# Side-chain substitutions in a nanobody against a Microbacterium NIPSNAP family protein

A surface that mixes charged and hydrophobic side chains poses a chemical problem: a binder must cover the nonpolar groups without stripping water from charges that it cannot pair. The site considered here, on a NIPSNAP family protein from Microbacterium, was of this kind, with arginines and glutamates among nonpolar residues on both helices and strands. The binder was a nanobody (VHH).

Target sequence: MITVHLRYEIDPEQLDAFTEYGREWIRLVTKLGGTHHGYFLPSEGDSDEAFALFTFPSLAEYEAYRSASMVDPECLAAFELARRTRCIRRYERRFLTPLFS

Starting nanobody sequence: QVQLVESGGGLVQAGDSLRLSCAASGRTSWLDVMAWFRQAPGKEREFVAAITLLFGKTYYADSVRGRFTISKDNAKNTVNLRMNSLKSEDTAIYYCAADSNDYYILRGYYDDVDYWGQGTQVTVSS

A model of the two together, with the target as the first chain:
Amino acid sequence: MITVHLRYEIDPEQLDAFTEYGREWIRLVTKLGGTHHGYFLPSEGDSDEAFALFTFPSLAEYEAYRSASMVDPECLAAFELARRTRCIRRYERRFLTPLFS
Amino acid sequence: QVQLVESGGGLVQAGDSLRLSCAASGRTSWLDVMAWFRQAPGKEREFVAAITLLFGKTYYADSVRGRFTISKDNAKNTVNLRMNSLKSEDTAIYYCAADSNDYYILRGYYDDVDYWGQGTQVTVSS
């Protein structure tokens, strides 16, 4: 199993758009074969940082998800939402071994 | 922060081959895709080729498909563009680009691309 950790630098004035983006990706990752562990939005402290975690059975299945996302109309709409609103300034991707128990 | 430095440009004759290189330095572990673009005088910057850094998947503009080959060297954080059967229409400044999200490069949203190099001139004489 492989867990994807995303760290976002967001525009705080576009937090509503980013929240919509996060809700869509919670559903879309699940649709495309992953397990989403949630988006974590700014609460206290810095207002421009957010995180997401999701897991696939293997790196190969993560690759299949990425390829599928580039043609899925709902995924493209979510990418377009982020592009149009500029809610995401940049993000980092790390691959982790999960320890759930 | 990522810095991109291109090399390998020059003056060649039509039909010749040329190899461009792009060296990435800094926080390169965050990058998901590297690409080549080009800009001829009086024209807009256009996509040439891209390679994803984790899986090595390659993409080409129709105008260069079959003539150009993009490849990566993970040990040197370098992406190369082998250009065969060069034509006068290939004359341009060639730019290296990189991003954490391949969506922008692959869908043509170049204003949203994170990192650009300074460019290297390729001139193909007839």

All structures and binding effects described here were predicted by computation, and none was measured. Each variant carried one substitution and was compared with the baseline, the best design up to that point. Residues are numbered sequentially along each chain, not by an antibody convention.

## 1. Arg107 to Gly

The Arg107 to Gly variant's predicted grip on the target was no tighter or looser than before. In the binder's third loop, CDR3, the arginine had hydrogen-bonded to the backbone of target Met70 and rested against target Leu76. Glycine kept no lasting contact, and a hydrogen bond from the backbone of binder Ser100 to target Arg93 also disappeared. The arginine's contacts may have only just repaid the cost of restraining a flexible, charged side chain. The starting design remained the baseline.

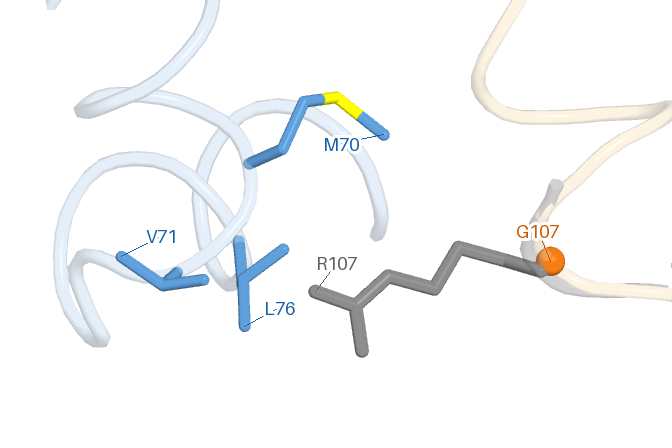
Arg107 to Gly, with the old side chain in gray, the new residue in orange and target Met70, Val71 and Leu76 in blue. Each close-up shows one of several predicted models, with close polar atoms joined by dashes; the description keeps to bonds found in a majority of the models.

## 2. Asp102 to Phe

The Asp102 to Phe variant's computed affinity probably stayed level with the baseline. This CDR3 aspartate had formed a salt bridge with target Arg66. Phenylalanine instead lay against target Arg66 and Met70, while binder Leu54 gained contact with target Tyr62. The new packing seems to have roughly offset the lost charge pair, and the substitution was not kept.

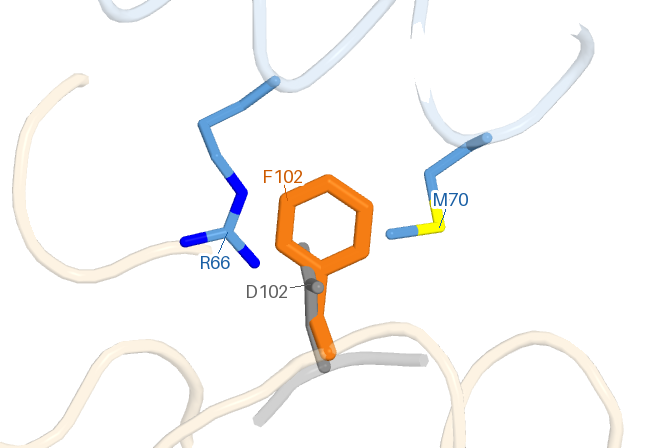
Asp102 to Phe, shown with target Arg66 and Met70.

## 3. Trp30 to Phe

With Trp30 changed to Phe, the binder's modelled hold on the target was unchanged. Either ring at this CDR1 position leaned on Glu92, in a target strand, which suggested that the contact did not require the larger indole. Tryptophan was retained.

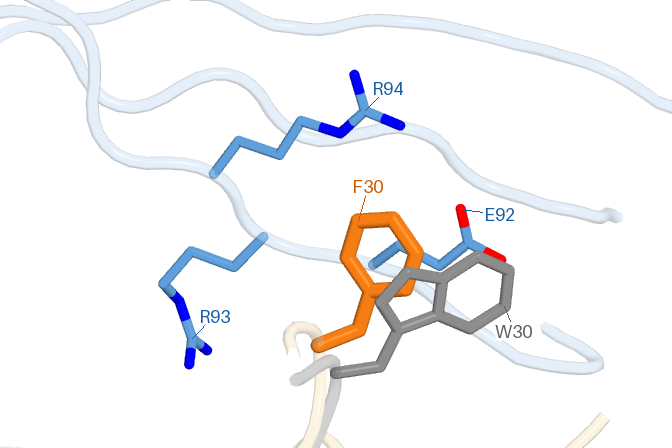
Trp30 to Phe, shown with target Glu92, Arg93 and Arg94.

## 4. Tyr104 to Thr

The CDR3 substitution Tyr104 to Thr was predicted to leave binding as it was. The tyrosine had rested on target Arg83, whereas the short threonine found no stable partner. Hydrogen bonds from binder Ser100 to target Tyr91 and Arg93 were also lost, as was that from binder Arg107 to the target Met70 backbone. The contacts did not explain why these losses were tolerated, and the baseline stood.

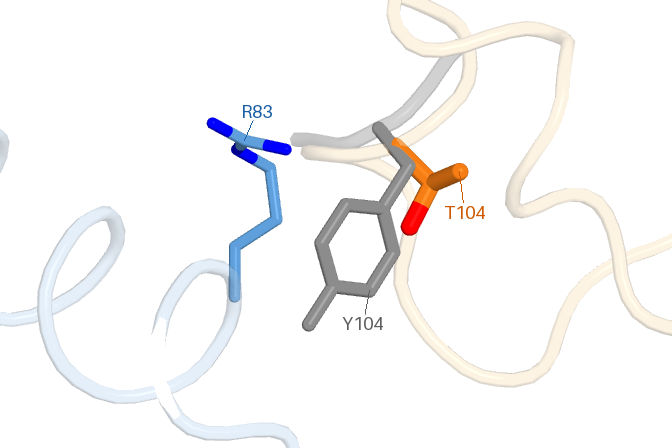
Tyr104 to Thr, shown with target Arg83.

## 5. Tyr104 to Gln

The Tyr104 to Gln variant was expected to grip the target about as tightly as the baseline did. Although longer than threonine, glutamine also failed to maintain the contact with target Arg83. Binder Leu54 met target Tyr62, and the backbone of binder Ser100 lost its bond to target Arg93. The ring at position 104 again appeared dispensable, but nothing was gained by removing it, so tyrosine stayed.

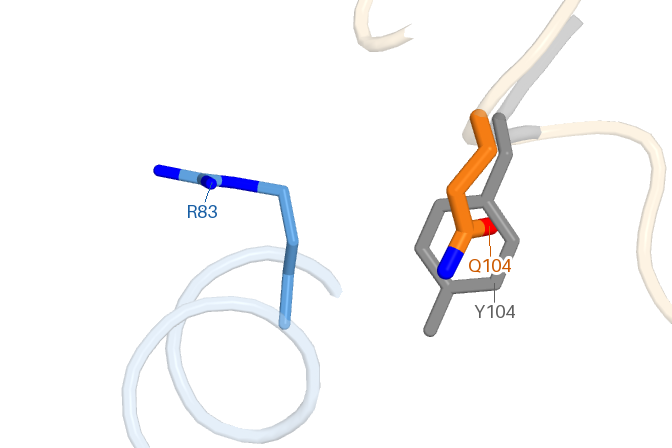
Tyr104 to Gln, shown with target Arg83.

## 6. Asp32 to Arg

The Asp32 to Arg variant's predicted affinity probably sank below the baseline. From CDR1, the aspartate had formed salt bridges with target Arg66 and Arg93, linking a helix to a strand. The variant could not be placed reliably on the target, so its contacts were unknown. A reasonable inference was that reversing the charge beside these arginines turned attraction into repulsion. Aspartate was retained.

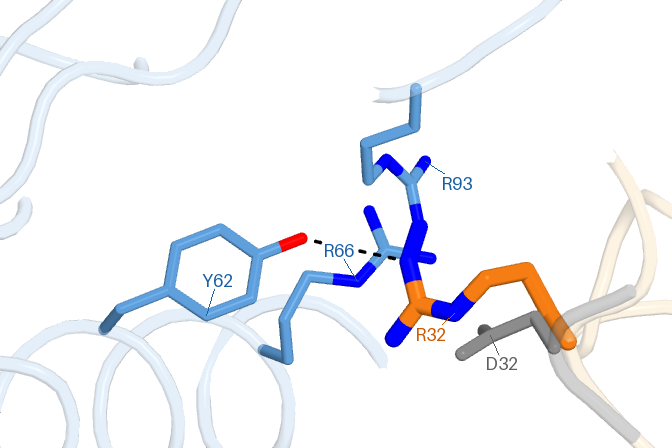
Asp32 to Arg, shown with target Tyr62, Arg66 and Arg93.

## 7. Tyr109 to Leu

With Tyr109 changed to Leu, the computed hold on the target stayed the same. This CDR3 tyrosine had also lain against target Arg83, and leucine made no persistent contact in its place. As at position 104, an aromatic ring beside that arginine seemed to add little. The substitution was not carried forward.

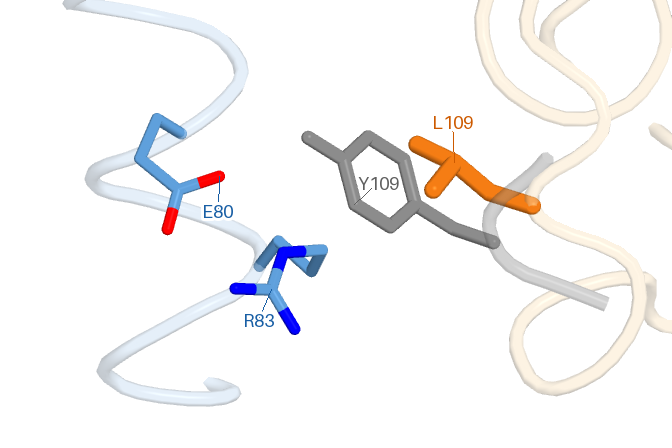
Tyr109 to Leu, shown with target Glu80 and Arg83.

## 8. Ser100 to Thr

Adding a methyl group in CDR3, through Ser100 to Thr, left predicted binding where it was. Serine had hydrogen-bonded to the backbone of target Tyr91 and, through its own backbone, to target Arg93. Threonine only grazed target Arg90, Tyr91 and Arg93, and binder Tyr103 lost touch with target Leu76. The serine's bonds may have been worth little more than bonds to water. The baseline was unchanged.

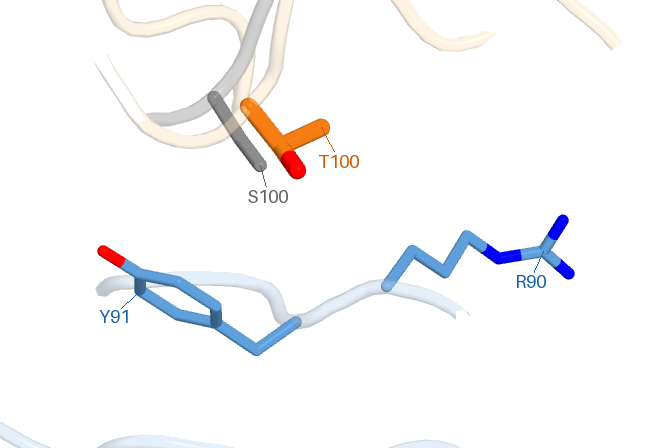
Ser100 to Thr, shown with target Arg90 and Tyr91.

## 9. Tyr104 to Phe

The Tyr104 to Phe variant's modelled grip was neither tighter nor looser than before. Phenylalanine preserved the contact with target Arg83 without a hydroxyl, although the backbone bond from binder Ser100 to target Arg93 was lost. Since threonine, glutamine and phenylalanine all matched tyrosine, the position appeared permissive, and it was left as it was.

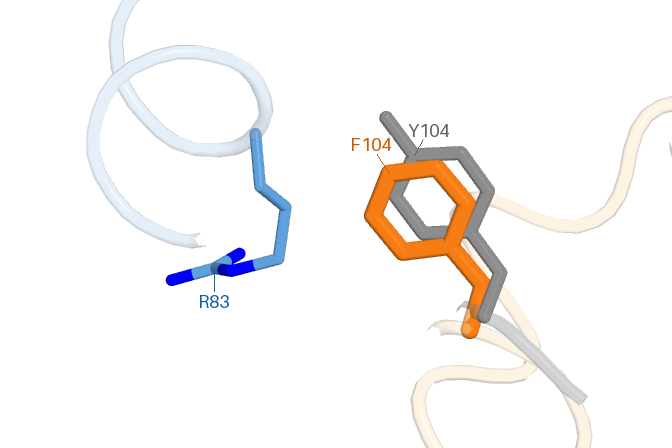
Tyr104 to Phe, shown with target Arg83.

## 10. Arg107 to Tyr

The Arg107 to Tyr variant's computed affinity probably rose above the baseline. Tyrosine reproduced the arginine's hydrogen bond to the target Met70 backbone and its contact with target Leu76, and it also settled against Met70 itself. The backbone bond from binder Ser100 to target Arg93 was lost. A stiff, neutral ring bearing a hydrogen-bond donor plausibly suited this nonpolar patch better than a flexible cation, while supplying contacts that glycine could not. This variant became the baseline.

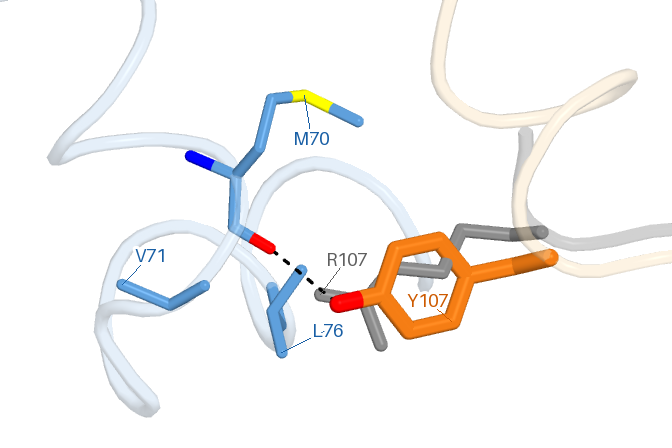
Arg107 to Tyr, shown with target Met70, Val71 and Leu76.

## 11. Tyr103 to Lys

With Tyr103 changed to Lys, the predicted hold on the target loosened. In the new baseline, this CDR3 ring sat among target Met70, Leu76 and Phe79 and hydrogen-bonded to target Glu80. Lysine merely brushed Phe79. Binder Tyr104 and Tyr109 came into contact with that same residue, while binder Asp112 stopped resting against target Arg83. A charged chain was presumably a poor replacement for a ring on this hydrophobic helical surface, and tyrosine was retained.

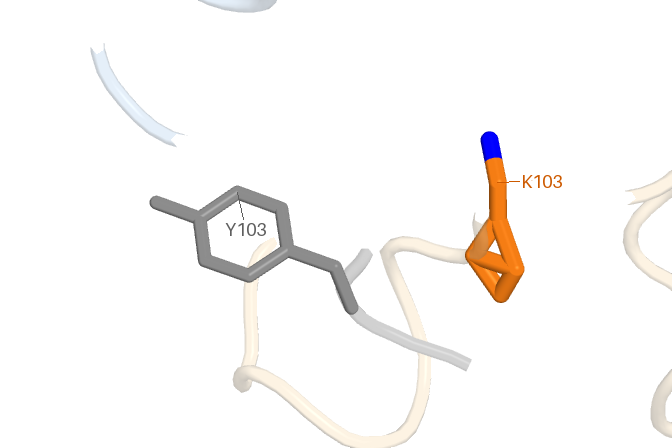
Tyr103 to Lys, with the old binder laid onto the new pose and no target residue near enough to be drawn.

## 12. Trp30 to Phe, with Tyr107 present

The CDR1 substitution Trp30 to Phe, repeated on the baseline containing Tyr107, left computed binding as it was. Tryptophan here touched target Glu9, Arg90, Tyr91 and Glu92, whereas phenylalanine reached only Arg90 and Glu92. The indole's broader footprint apparently contributed little, in agreement with the earlier result. The substitution was not kept.

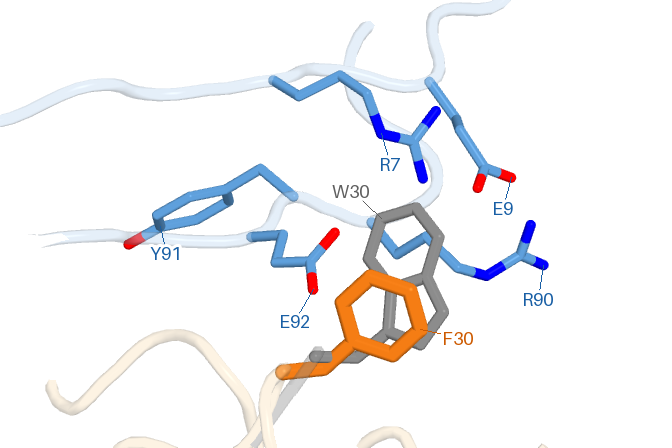
Trp30 to Phe, shown with target Arg7, Glu9, Arg90, Tyr91 and Glu92.

## 13. Asp102 to Val

The Asp102 to Val variant's predicted grip was tighter than before. Valine gave up the salt bridge to target Arg66 and nestled against target Met70. A small hydrophobic group may have covered the methionine without the cost of partly dehydrating a carboxylate. Phenylalanine had also reached Met70, to no advantage, so size or shape may have mattered, although that comparison was made before Tyr107 was introduced. Val102 joined Tyr107 in the baseline.

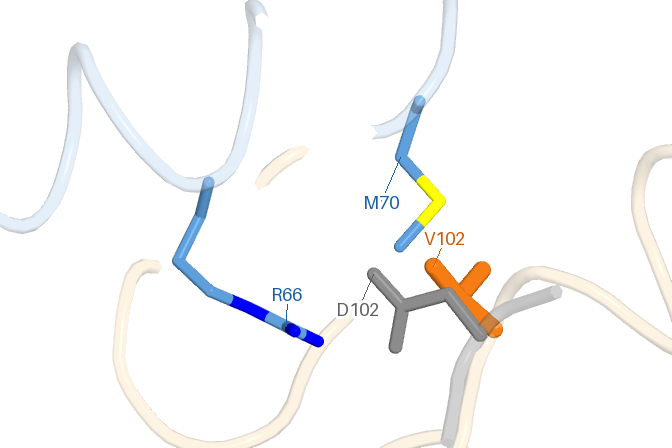
Asp102 to Val, shown with target Arg66 and Met70.

## 14. Asp112 to Ile

The Asp112 to Ile variant's modelled affinity probably fell below the baseline. This CDR3 aspartate had lain against target Arg83 and formed a salt bridge with it. Isoleucine touched target Arg83 and Arg86 but could not pair with their charges. Unlike valine at position 102, it found only arginines in exchange for the lost bridge, which may explain the opposite result. Aspartate was retained.

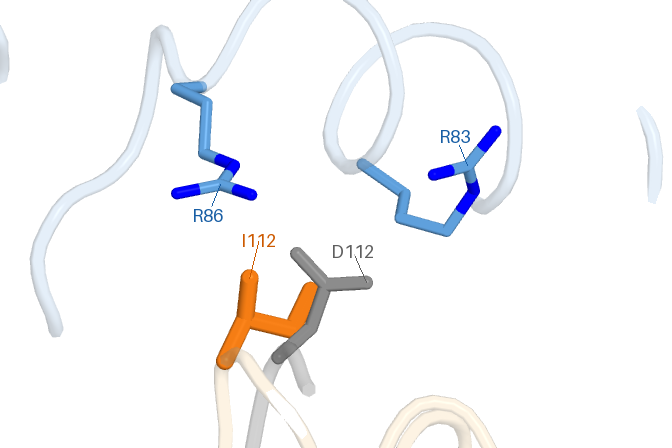
Asp112 to Ile, shown with target Arg83 and Arg86.

## 15. Tyr107 to Phe

With Tyr107 changed to Phe, the binder's hold was predicted to loosen. The ring still met target Leu76, but removing the hydroxyl abolished the hydrogen bond to the target Met70 backbone. Binder Asp32 gained some packing against target Arg93. Taken with the arginine and glycine results, this suggested that position 107 benefited most from a ring and a donor together. Tyrosine stayed in the baseline.

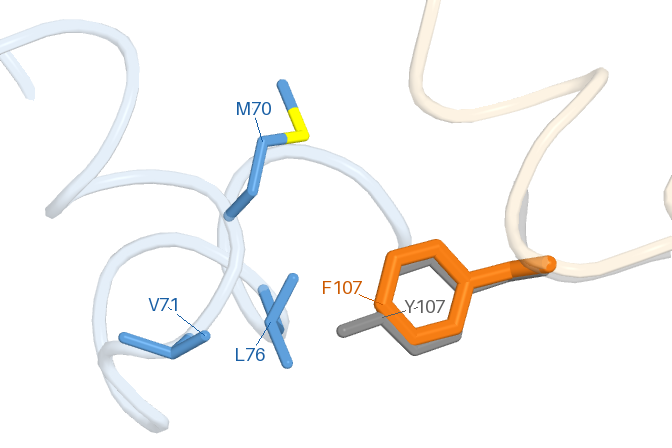
Tyr107 to Phe, shown with target Met70, Val71 and Leu76.

## 16. Asn101 to Phe

The CDR3 substitution Asn101 to Phe greatly strengthened predicted binding. Asparagine had touched and hydrogen-bonded to target Tyr91. Phenylalanine gave up that bond but fitted among target Phe79, Ala82, Ile88 and Tyr91, where a helix, a loop and a strand converged. Elsewhere, binder Ser100 gained a hydrogen bond to the target Tyr91 backbone, binder Tyr103 pressed against target Glu80, and binder Asp114 formed a salt bridge with target Arg90. Filling a hydrophobic pocket was the likeliest source of the gain, perhaps helped by these accompanying contacts. The substitution was kept.

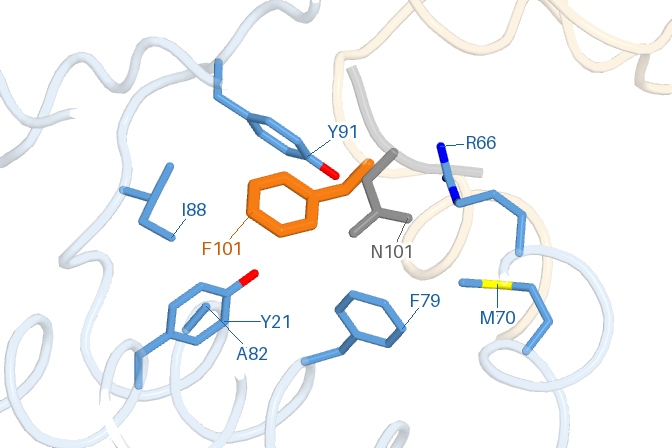
Asn101 to Phe, shown with target residues including Phe79, Ala82, Ile88 and Tyr91.

## The resulting design and the preferences of the site

The best design combined Arg107 to Tyr, Asp102 to Val and Asn101 to Phe, and was predicted to bind far better than the starting nanobody. Its interface was modelled with confidence.

Final nanobody sequence: QVQLVESGGGLVQAGDSLRLSCAASGRTSWLDVMAWFRQAPGKEREFVAAITLLFGKTYYADSVRGRFTISKDNAKNTVNLRMNSLKSEDTAIYYCAADSFVYYILYGYYDDVDYWGQGTQVTVSS

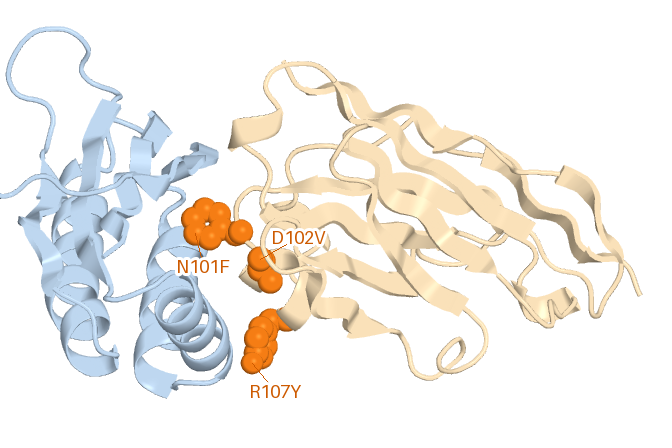
The whole final complex, with the target in pale blue, the binder in pale orange and the substituted side chains Phe101, Val102 and Tyr107 as orange spheres.

The predictions favored a CDR3 that covered the target's hydrophobic surface. This meant a phenyl ring at binder position 101 between target Phe79 and Tyr91, a compact nonpolar side chain at 102 beside target Met70, and tyrosine at 103 against target Leu76 and Phe79. At 107 they favored a tyrosine whose hydroxyl could reach the target Met70 backbone. They also favored acidic side chains at binder position 32, facing target Arg66 and Arg93, and at 112, facing target Arg83 and Arg86.

Binder positions 30, 100, 104 and 109 tolerated the substitutions tried. In CDR2, Leu54 and Phe55 covered the region around target Tyr62, but their contribution was not tested. The predictions argued against a positive charge at binder position 32 or 103, removal of the hydroxyl at 107, and replacement of the acid at 112 with a hydrophobic side chain. Trading a salt bridge for nonpolar contact was favored only where a compact replacement met a nonpolar partner.